Student: The target is a DUF2513 domain-containing protein from Pseudomonas: MKRDKELALRMLQVVQENADTEGMDLAHLRGALPGRHGVWTAEMIYHLGLLVEAGYLSKKAATDIDPTTVQLTWAGHDLIEQLMK

The starting antibody Fv, with HC and LC each numbered sequentially, is: VH: EVQLQESGPSLVKPSQTLSLTCSVTGDSITSNYSSWIRKFPGNKLEYMGYISSSGGTNYHPSLKSRISITRDTSKNQYYLQLNSVTTEDTATYYCARDYYIYWGQGTSVTVSS VL: DIVLTQSPATLSVTPGDSVSLSCRASQSVFEFLHWYQQKSHESPRLLIKYATQSVSGIPSRFSGSGSGTDFTLSINSVETEDFGMYFCQQVHKRLYTFGGGTKLEIK

Computed backbone of the complex, before any changes:
């Protein structure tokens, strides 16, 4: 599977625009992206995994009560600026 | 296609327990939050609570002492139990999932002697 | 709790008019707001998701705008099937609260 820089940028921008100090709900990242609501494609899973593993997003696992959340890191902010050049 | 259907009694006596079932098809109930909402006479909607994909629950504070939301993943069903009902619990009850994108048709429940 | 205040409570219009319905949140919900139509004895019908996003099968005369605390549902050229209740709901924070609704009725 190949990297899609446009998809990666859209994911990062959604988090930048919508996360508060506690991040944002991972389900809402899916909802804010185009396509069938609630359905994570293999490509979306792949890119989320790349962005988290590389340290551009941080992911906090769900608890019994709270959902899985994501947050934009300092490096993630830098990557947005780089991809927008 | 995701479909939700509520079932249960339409009439419950005061002080009894209201028990409702939401049957889900087209998706697993462990893939997202599963919620109960009610609509009172006068068109006011109230969030009641949810059960998360991991099985944790969250309830409206006004109901916390008497509400229970449970599930049976093998039947792909989740349940509402509301104890000690009064006439003020008369409402149409809805199940909803996937952050309220999918709704059941609703079931009307009257609490009366 | 995040409180949603909808205005007006009732809006009387003639078919063909264009209207705007307001939803105001007590604190920012970012884009995490949905709009619903509900007719008598029916379940809520999702019209607009995440403040501005269209929903498949919903007529293009429905559109949403706003973010943060102030949101608008616009109906361009109201049709007779559009009369009923309209609700907003925030999906940002538990308890995922609803607005009090706006009744759209024929003048």
């Amino acid at each position: 599977m190949k990297r899609d820089k446009e998809l990666a940028l859209r994911m990062l921008q959604v988090v930048q625009e919508n996360a508060d100090t506690e991040g944002m709900d991972l389900a809402h990242l899916r909802g804010a992206l185009p396509g069938r609501h609630g359905v994570w494609t293999a490509e979306m899973i792949y890119h989320l995994g790349l962005l988290v593993e590389a340290g551009y997003l941080s992911k906090k696992a769900a608890t019994d009560i709270d959902p899985t959340t994501v947050q934009l890191t300092w490096a993630g902010h830098d990557l947005i600026e780089q991809l927008m050049k | 296609e995701v479909q939700l259907q509520e079932s249960g009694p339409s009439l419950v006596k005061p002080s009894q327990t209201l028990s409702l079932t939401c049957s889900v098809t087209g998706d697993s109930i462990t893939s997202n939050y599963s919620s109960w909402i009610r609509k009172f006479p006068g068109n006011k909607l109230e969030y009641m609570g949810y059960i998360s994909s991991s099985g944790g629950t969250n309830y409206h504070p006004s109901l916390k002492s008497r509400i229970s939301i449970t599930r049976d993943t093998s039947k792909n069903q989740y349940y509402l139990q509301l104890n000690s009902v009064t006439t003020e619990d008369t409402a149409t009850y809805y199940c909803a999932r996937d952050y309220y994108i999918y709704w059941g048709q609703g079931t009307s429940v009257t609490v009366s002697s | 709790d995040i409180v949603l205040t909808q205005s007006p409570a009732t809006l009387s219009v003639t078919p063909g008019d264009s209207v705007s319905l307001s939803c105001r949140a007590s604190q920012s919900v970012f884009e995490f707001l949905h709009w619903y139509q509900q007719k008598s004895h029916e379940s809520p019908r999702l019209l607009i998701k995440y403040a501005t996003q269209s929903v498949s099968g919903i007529p293009s005369r429905f559109s949403g705008s706003g973010s943060g605390t102030d949101f608008t549902l616009s109906i361009n050229s109201v049709e007779t099937e559009d009369f009923g209740m309209y609700f907003c709901q925030q999906v940002h924070k538990r308890l995922y609260t609803f607005g009090g609704g706006t009744k759209l009725e024929i003048k």

Tutor: All structures and binding effects here are computed, not measured.

Student: Is HC Y33F with HC S52N a predicted gain, loss or neutral for binding?

Tutor: A large loss, with no reliable pose. HC Y33 and S52 hydrogen-bond to the backbone of target I65 and D64, respectively. Phenylalanine lacks the hydroxyl and asparagine is longer than serine, so either could be responsible.

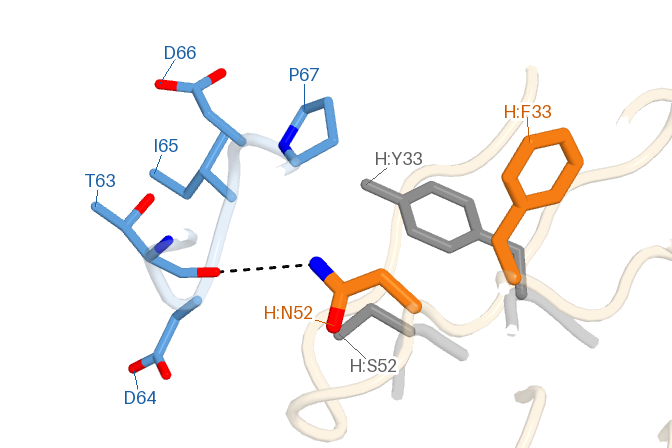
HC Y33F and S52N near target D64 and I65, with old side chains gray, new ones orange and target residues blue. Dashes in these pictures mark polar contacts in a single prediction; the text counts only contacts that most of the models share.

Student: With HC S54R, HC Y99H and LC Q53V, is modelled binding tightened or loosened?

Tutor: Loosened greatly, and the pose is uncertain. HC S54 only grazes the target, but HC Y99 hydrogen-bonds to target D25 and lies against A27 and H28, while LC Q53 bonds to target G31's backbone. Histidine may fall short, and valine's side chain cannot hydrogen-bond.

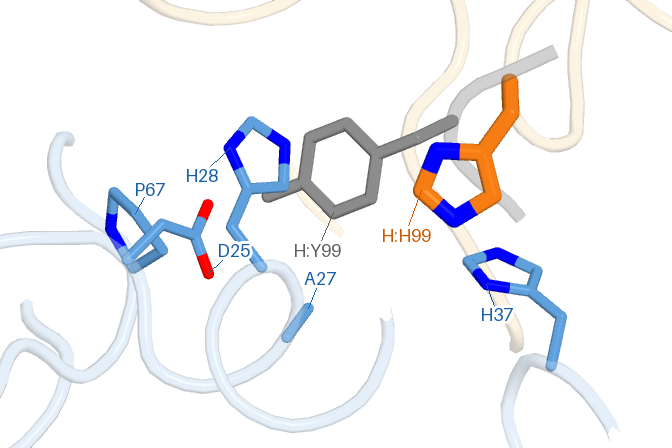
HC Y99H near target D25, A27 and H28.

Student: Should I expect LC Q53S alone to leave binding intact, or change it?

Tutor: Expect a change, much for the worse, without a dependable pose. Serine is probably too short to replace glutamine's bond to target G31 and its packing on A32.

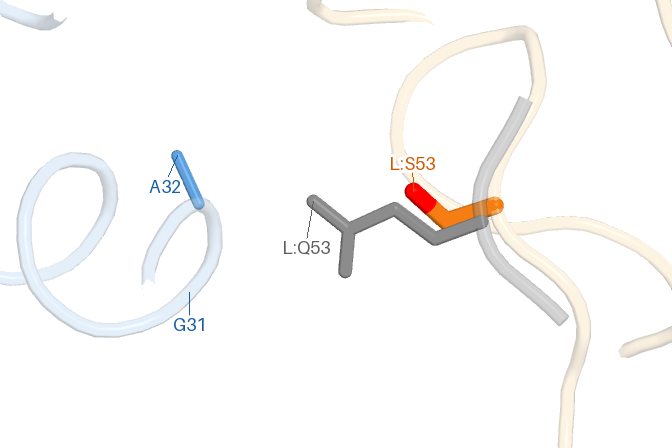
LC Q53S near target G31 and A32.

Student: How does LC E31S compare with the incumbent in predicted affinity?

Tutor: It outperforms it and becomes the incumbent. The glutamate rests on target N18, near the like-charged E17. Serine hydrogen-bonds to N18 through backbone and side chain, and LC K49 gains a bond to target H37. Those bonds may explain the gain.

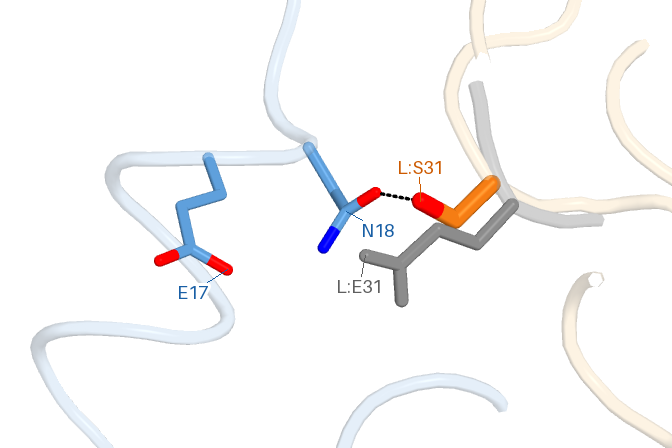
LC E31S near target E17 and N18.

Student: How would you label the predicted effect of LC Y50K, R94K and Y96I?

Tutor: A large loss, with no trustworthy pose. LC Y50 hydrogen-bonds to target H28 and covers G31 and A32, a helical surface that seems suited to a flat ring. LC R94 forms a salt bridge with target D25, and LC Y96 hardly makes contact. Blame cannot be divided.

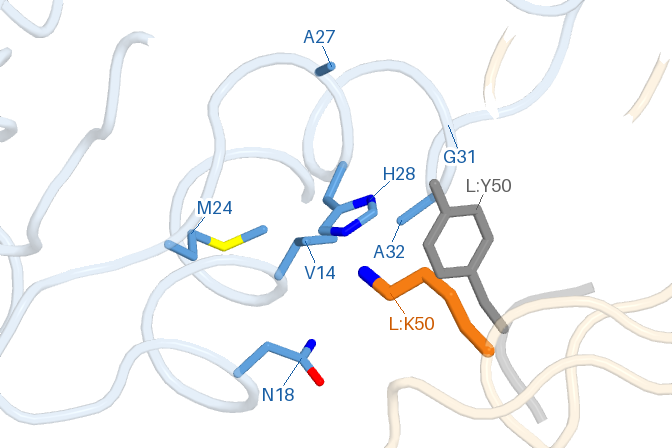
LC Y50K, overlaid on the earlier pose, near target H28, G31 and A32.

Student: Do HC G26E and S52P tighten or loosen computed binding?

Tutor: Loosen it, by the look of it. HC position 26 has no lasting contact either way. Proline gives up serine's bond to target D64, and HC Y33's bond to target I65 also goes, suggesting a weakened hold on that loop.

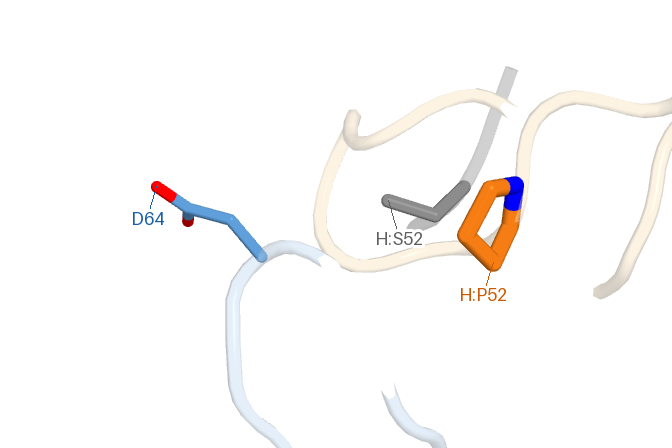
HC S52P near target D64.

Student: Should I expect HC S52T, HC G56I and LC Y50R to change binding?

Tutor: Yes, sharply for the worse in the predictions, which leave the pose unresolved. Threonine and isoleucine add bulk beside target D64 and I65, possibly crowding them, while arginine replaces the ring against target H28.

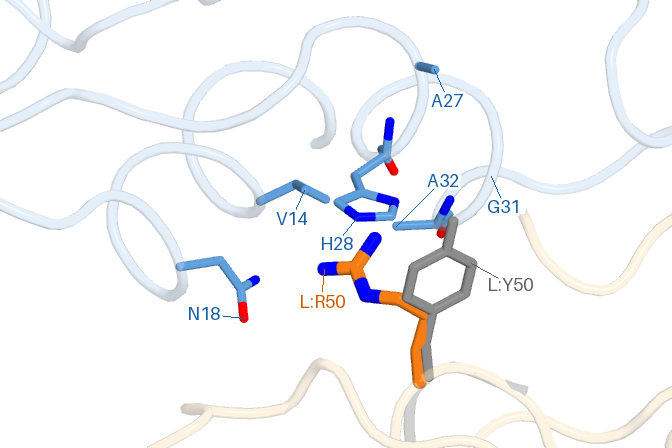
LC Y50R, overlaid on the earlier pose, near target H28, G31 and A32.

Student: How does the mutant with HC Y33Q, HC Y99S and LC Y50R compare?

Tutor: Its predicted affinity falls far short, and its placement is doubtful. It removes three tyrosines that hydrogen-bond to target I65, D25 and H28, respectively. Polar replacements presumably lack their reach or packing surface.

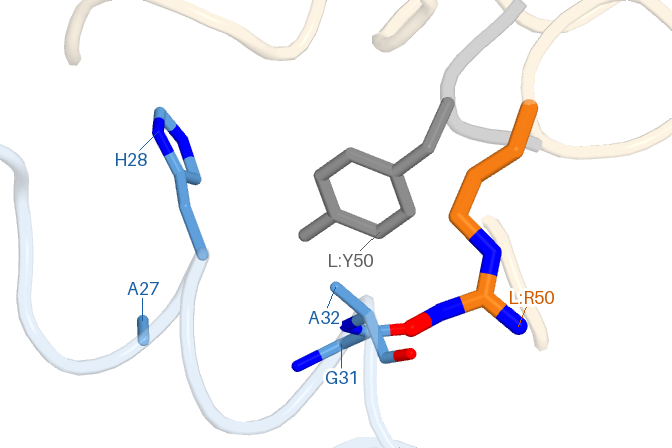
LC Y50R near target A27, H28, G31 and A32.

Student: Gain, loss or neutral for HC Y99H with LC F30G and S31E?

Tutor: A large predicted loss, lacking a credible pose. Glycine removes the ring lying on target N18 and D20, histidine may miss target D25, and glutamate replaces a serine bonded to N18. None is tested alone.

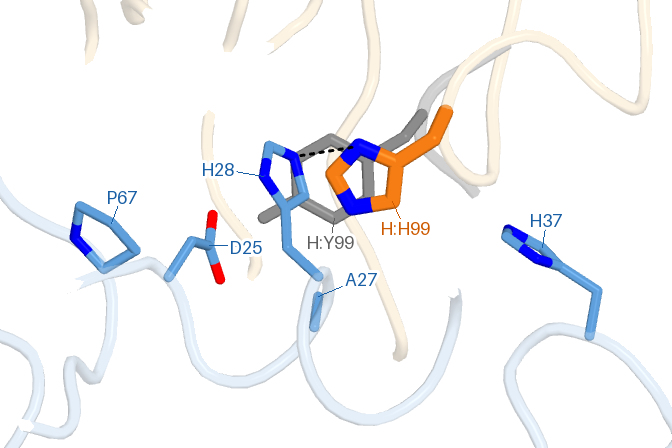
HC Y99H near target D25, A27 and H28.

Student: With LC F32L and V91I, is predicted binding tightened or loosened?

Tutor: Tightened greatly, making this the incumbent. Leucine keeps phenylalanine's packing on target N18 and H28 but leaves M24. Isoleucine retains valine's packing and backbone bond at H28. HC D98 now touches target H37, LC H92 touches target D20, and LC R94 pairs with target D66, although LC S31's side-chain bond and LC K49's bond disappear. Perhaps the two mutations together let the surfaces fit better.

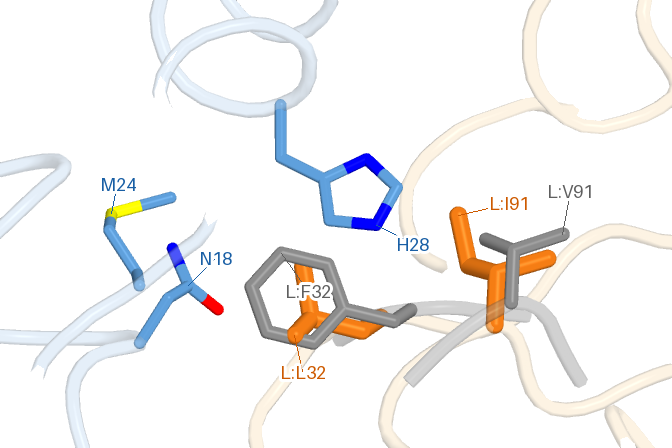
LC F32L and V91I near target N18, M24 and H28.

Student: Should I expect HC G56Y with LC Y50A to leave binding intact?

Tutor: No, expect it to be far worse, with no settled pose. Alanine strips away the ring contacting target H28, G31, A32 and H37. Tyrosine may also crowd target D64, which glycine only brushes.

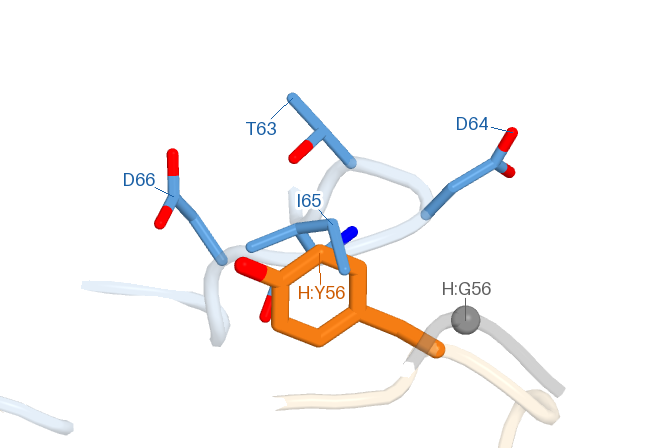
HC G56Y, overlaid on the earlier pose, near target D64 and I65.

Student: How does HC N32D with LC S31E and R94K compare in modelled affinity?

Tutor: It outperforms the incumbent and replaces it. The mutated residues' contacts don't explain why: HC position 32 stays out of steady contact, LC K94 loses the bridge to target D66, and LC E31 keeps the backbone bond to target N18 but sits near E17's like charge. Elsewhere, HC D98 leaves target H37, but HC Y99 and Y100 gain hydrogen bonds to target H37 and G38, and HC Y50 packs against target I65.

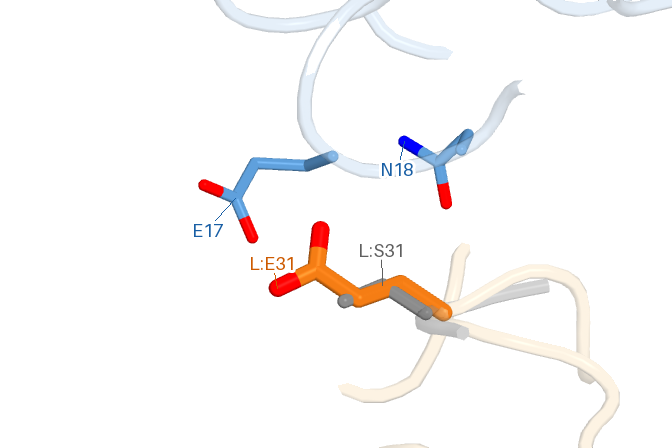
LC S31E near target E17 and N18.

Student: What is the predicted label for HC Y50K with LC L32F and H92F?

Tutor: A large loss, with an unreliable pose. Lysine removes the tyrosine that bonds to and lies against target I65. The phenylalanines add bulk where LC L32 meets target N18 and LC H92 meets target D20. Any could contribute.

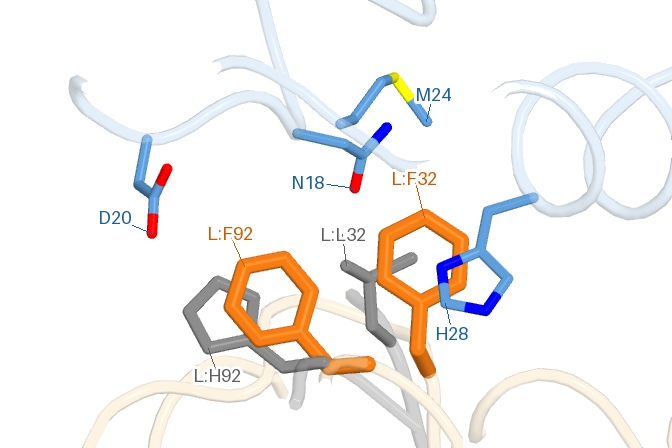
LC L32F and H92F near target N18, D20, M24 and H28.

Student: Do HC T57Y and LC E31L tighten or loosen predicted binding?

Tutor: Seemingly neither, so the incumbent stays. HC position 57 still only skims target I65. Leucine trades charge proximity for packing on target E17 and keeps the backbone bond to N18, while HC Y50 loses its packing. LC position 31 appears tolerant.

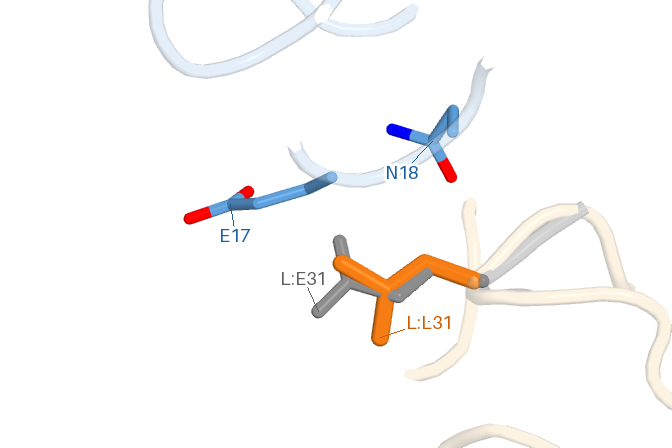
LC E31L near target E17 and N18.

Student: Should I expect LC F30L to change binding?

Tutor: Yes, the prediction is much worse. Phenylalanine spans target N18, A19 and D20, whereas leucine reaches only N18. The pose shifts, losing HC Y33's bond, HC Y50's packing and HC Y100's bond. The ring apparently helps position the whole Fv.

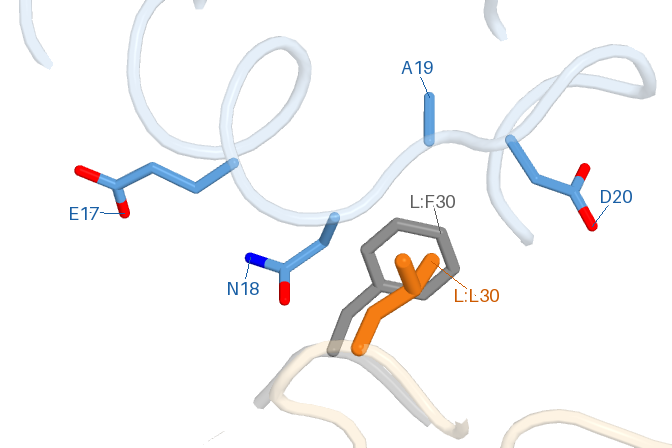
LC F30L near target N18, A19 and D20.

Student: Which design is best overall?

Tutor: The incumbent carrying HC N32D and LC F32L, V91I and R94K, with LC E31 restored. It has a confidently modelled interface and far better predicted binding than the start: VH: EVQLQESGPSLVKPSQTLSLTCSVTGDSITSDYSSWIRKFPGNKLEYMGYISSSGGTNYHPSLKSRISITRDTSKNQYYLQLNSVTTEDTATYYCARDYYIYWGQGTSVTVSS VL: DIVLTQSPATLSVTPGDSVSLSCRASQSVFELLHWYQQKSHESPRLLIKYATQSVSGIPSRFSGSGSGTDFTLSINSVETEDFGMYFCQQIHKKLYTFGGGTKLEIK

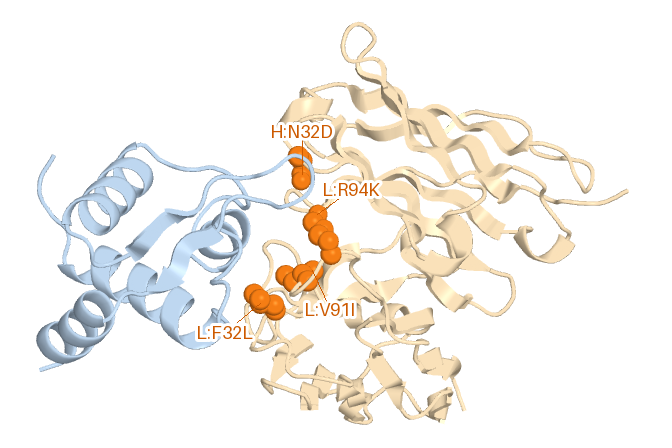
The final complex, target pale blue and binder pale orange, with side chains differing from the start as orange spheres.

Student: What does this target want from a binder?

Tutor: The predictions favor an aromatic ring at LC F30 over target N18 to D20, and a long polar side chain at LC Q53 by target G31 and A32. Single mutations support both. They also favor aliphatic LC L32 and I91, as a pair, against target N18 and H28.

Combined mutations suggest keeping tyrosines at LC 50 and HC 99 around target H28 and D25, and the hydroxyls of HC Y33, Y50 and S52 along the backbone of target D64 and I65. LC K93 supplies a positive partner for target D20, though it is never varied. Avoid shrinking LC F30 or Q53, replacing those tyrosines and, less certainly, adding bulk at HC 52 or 56.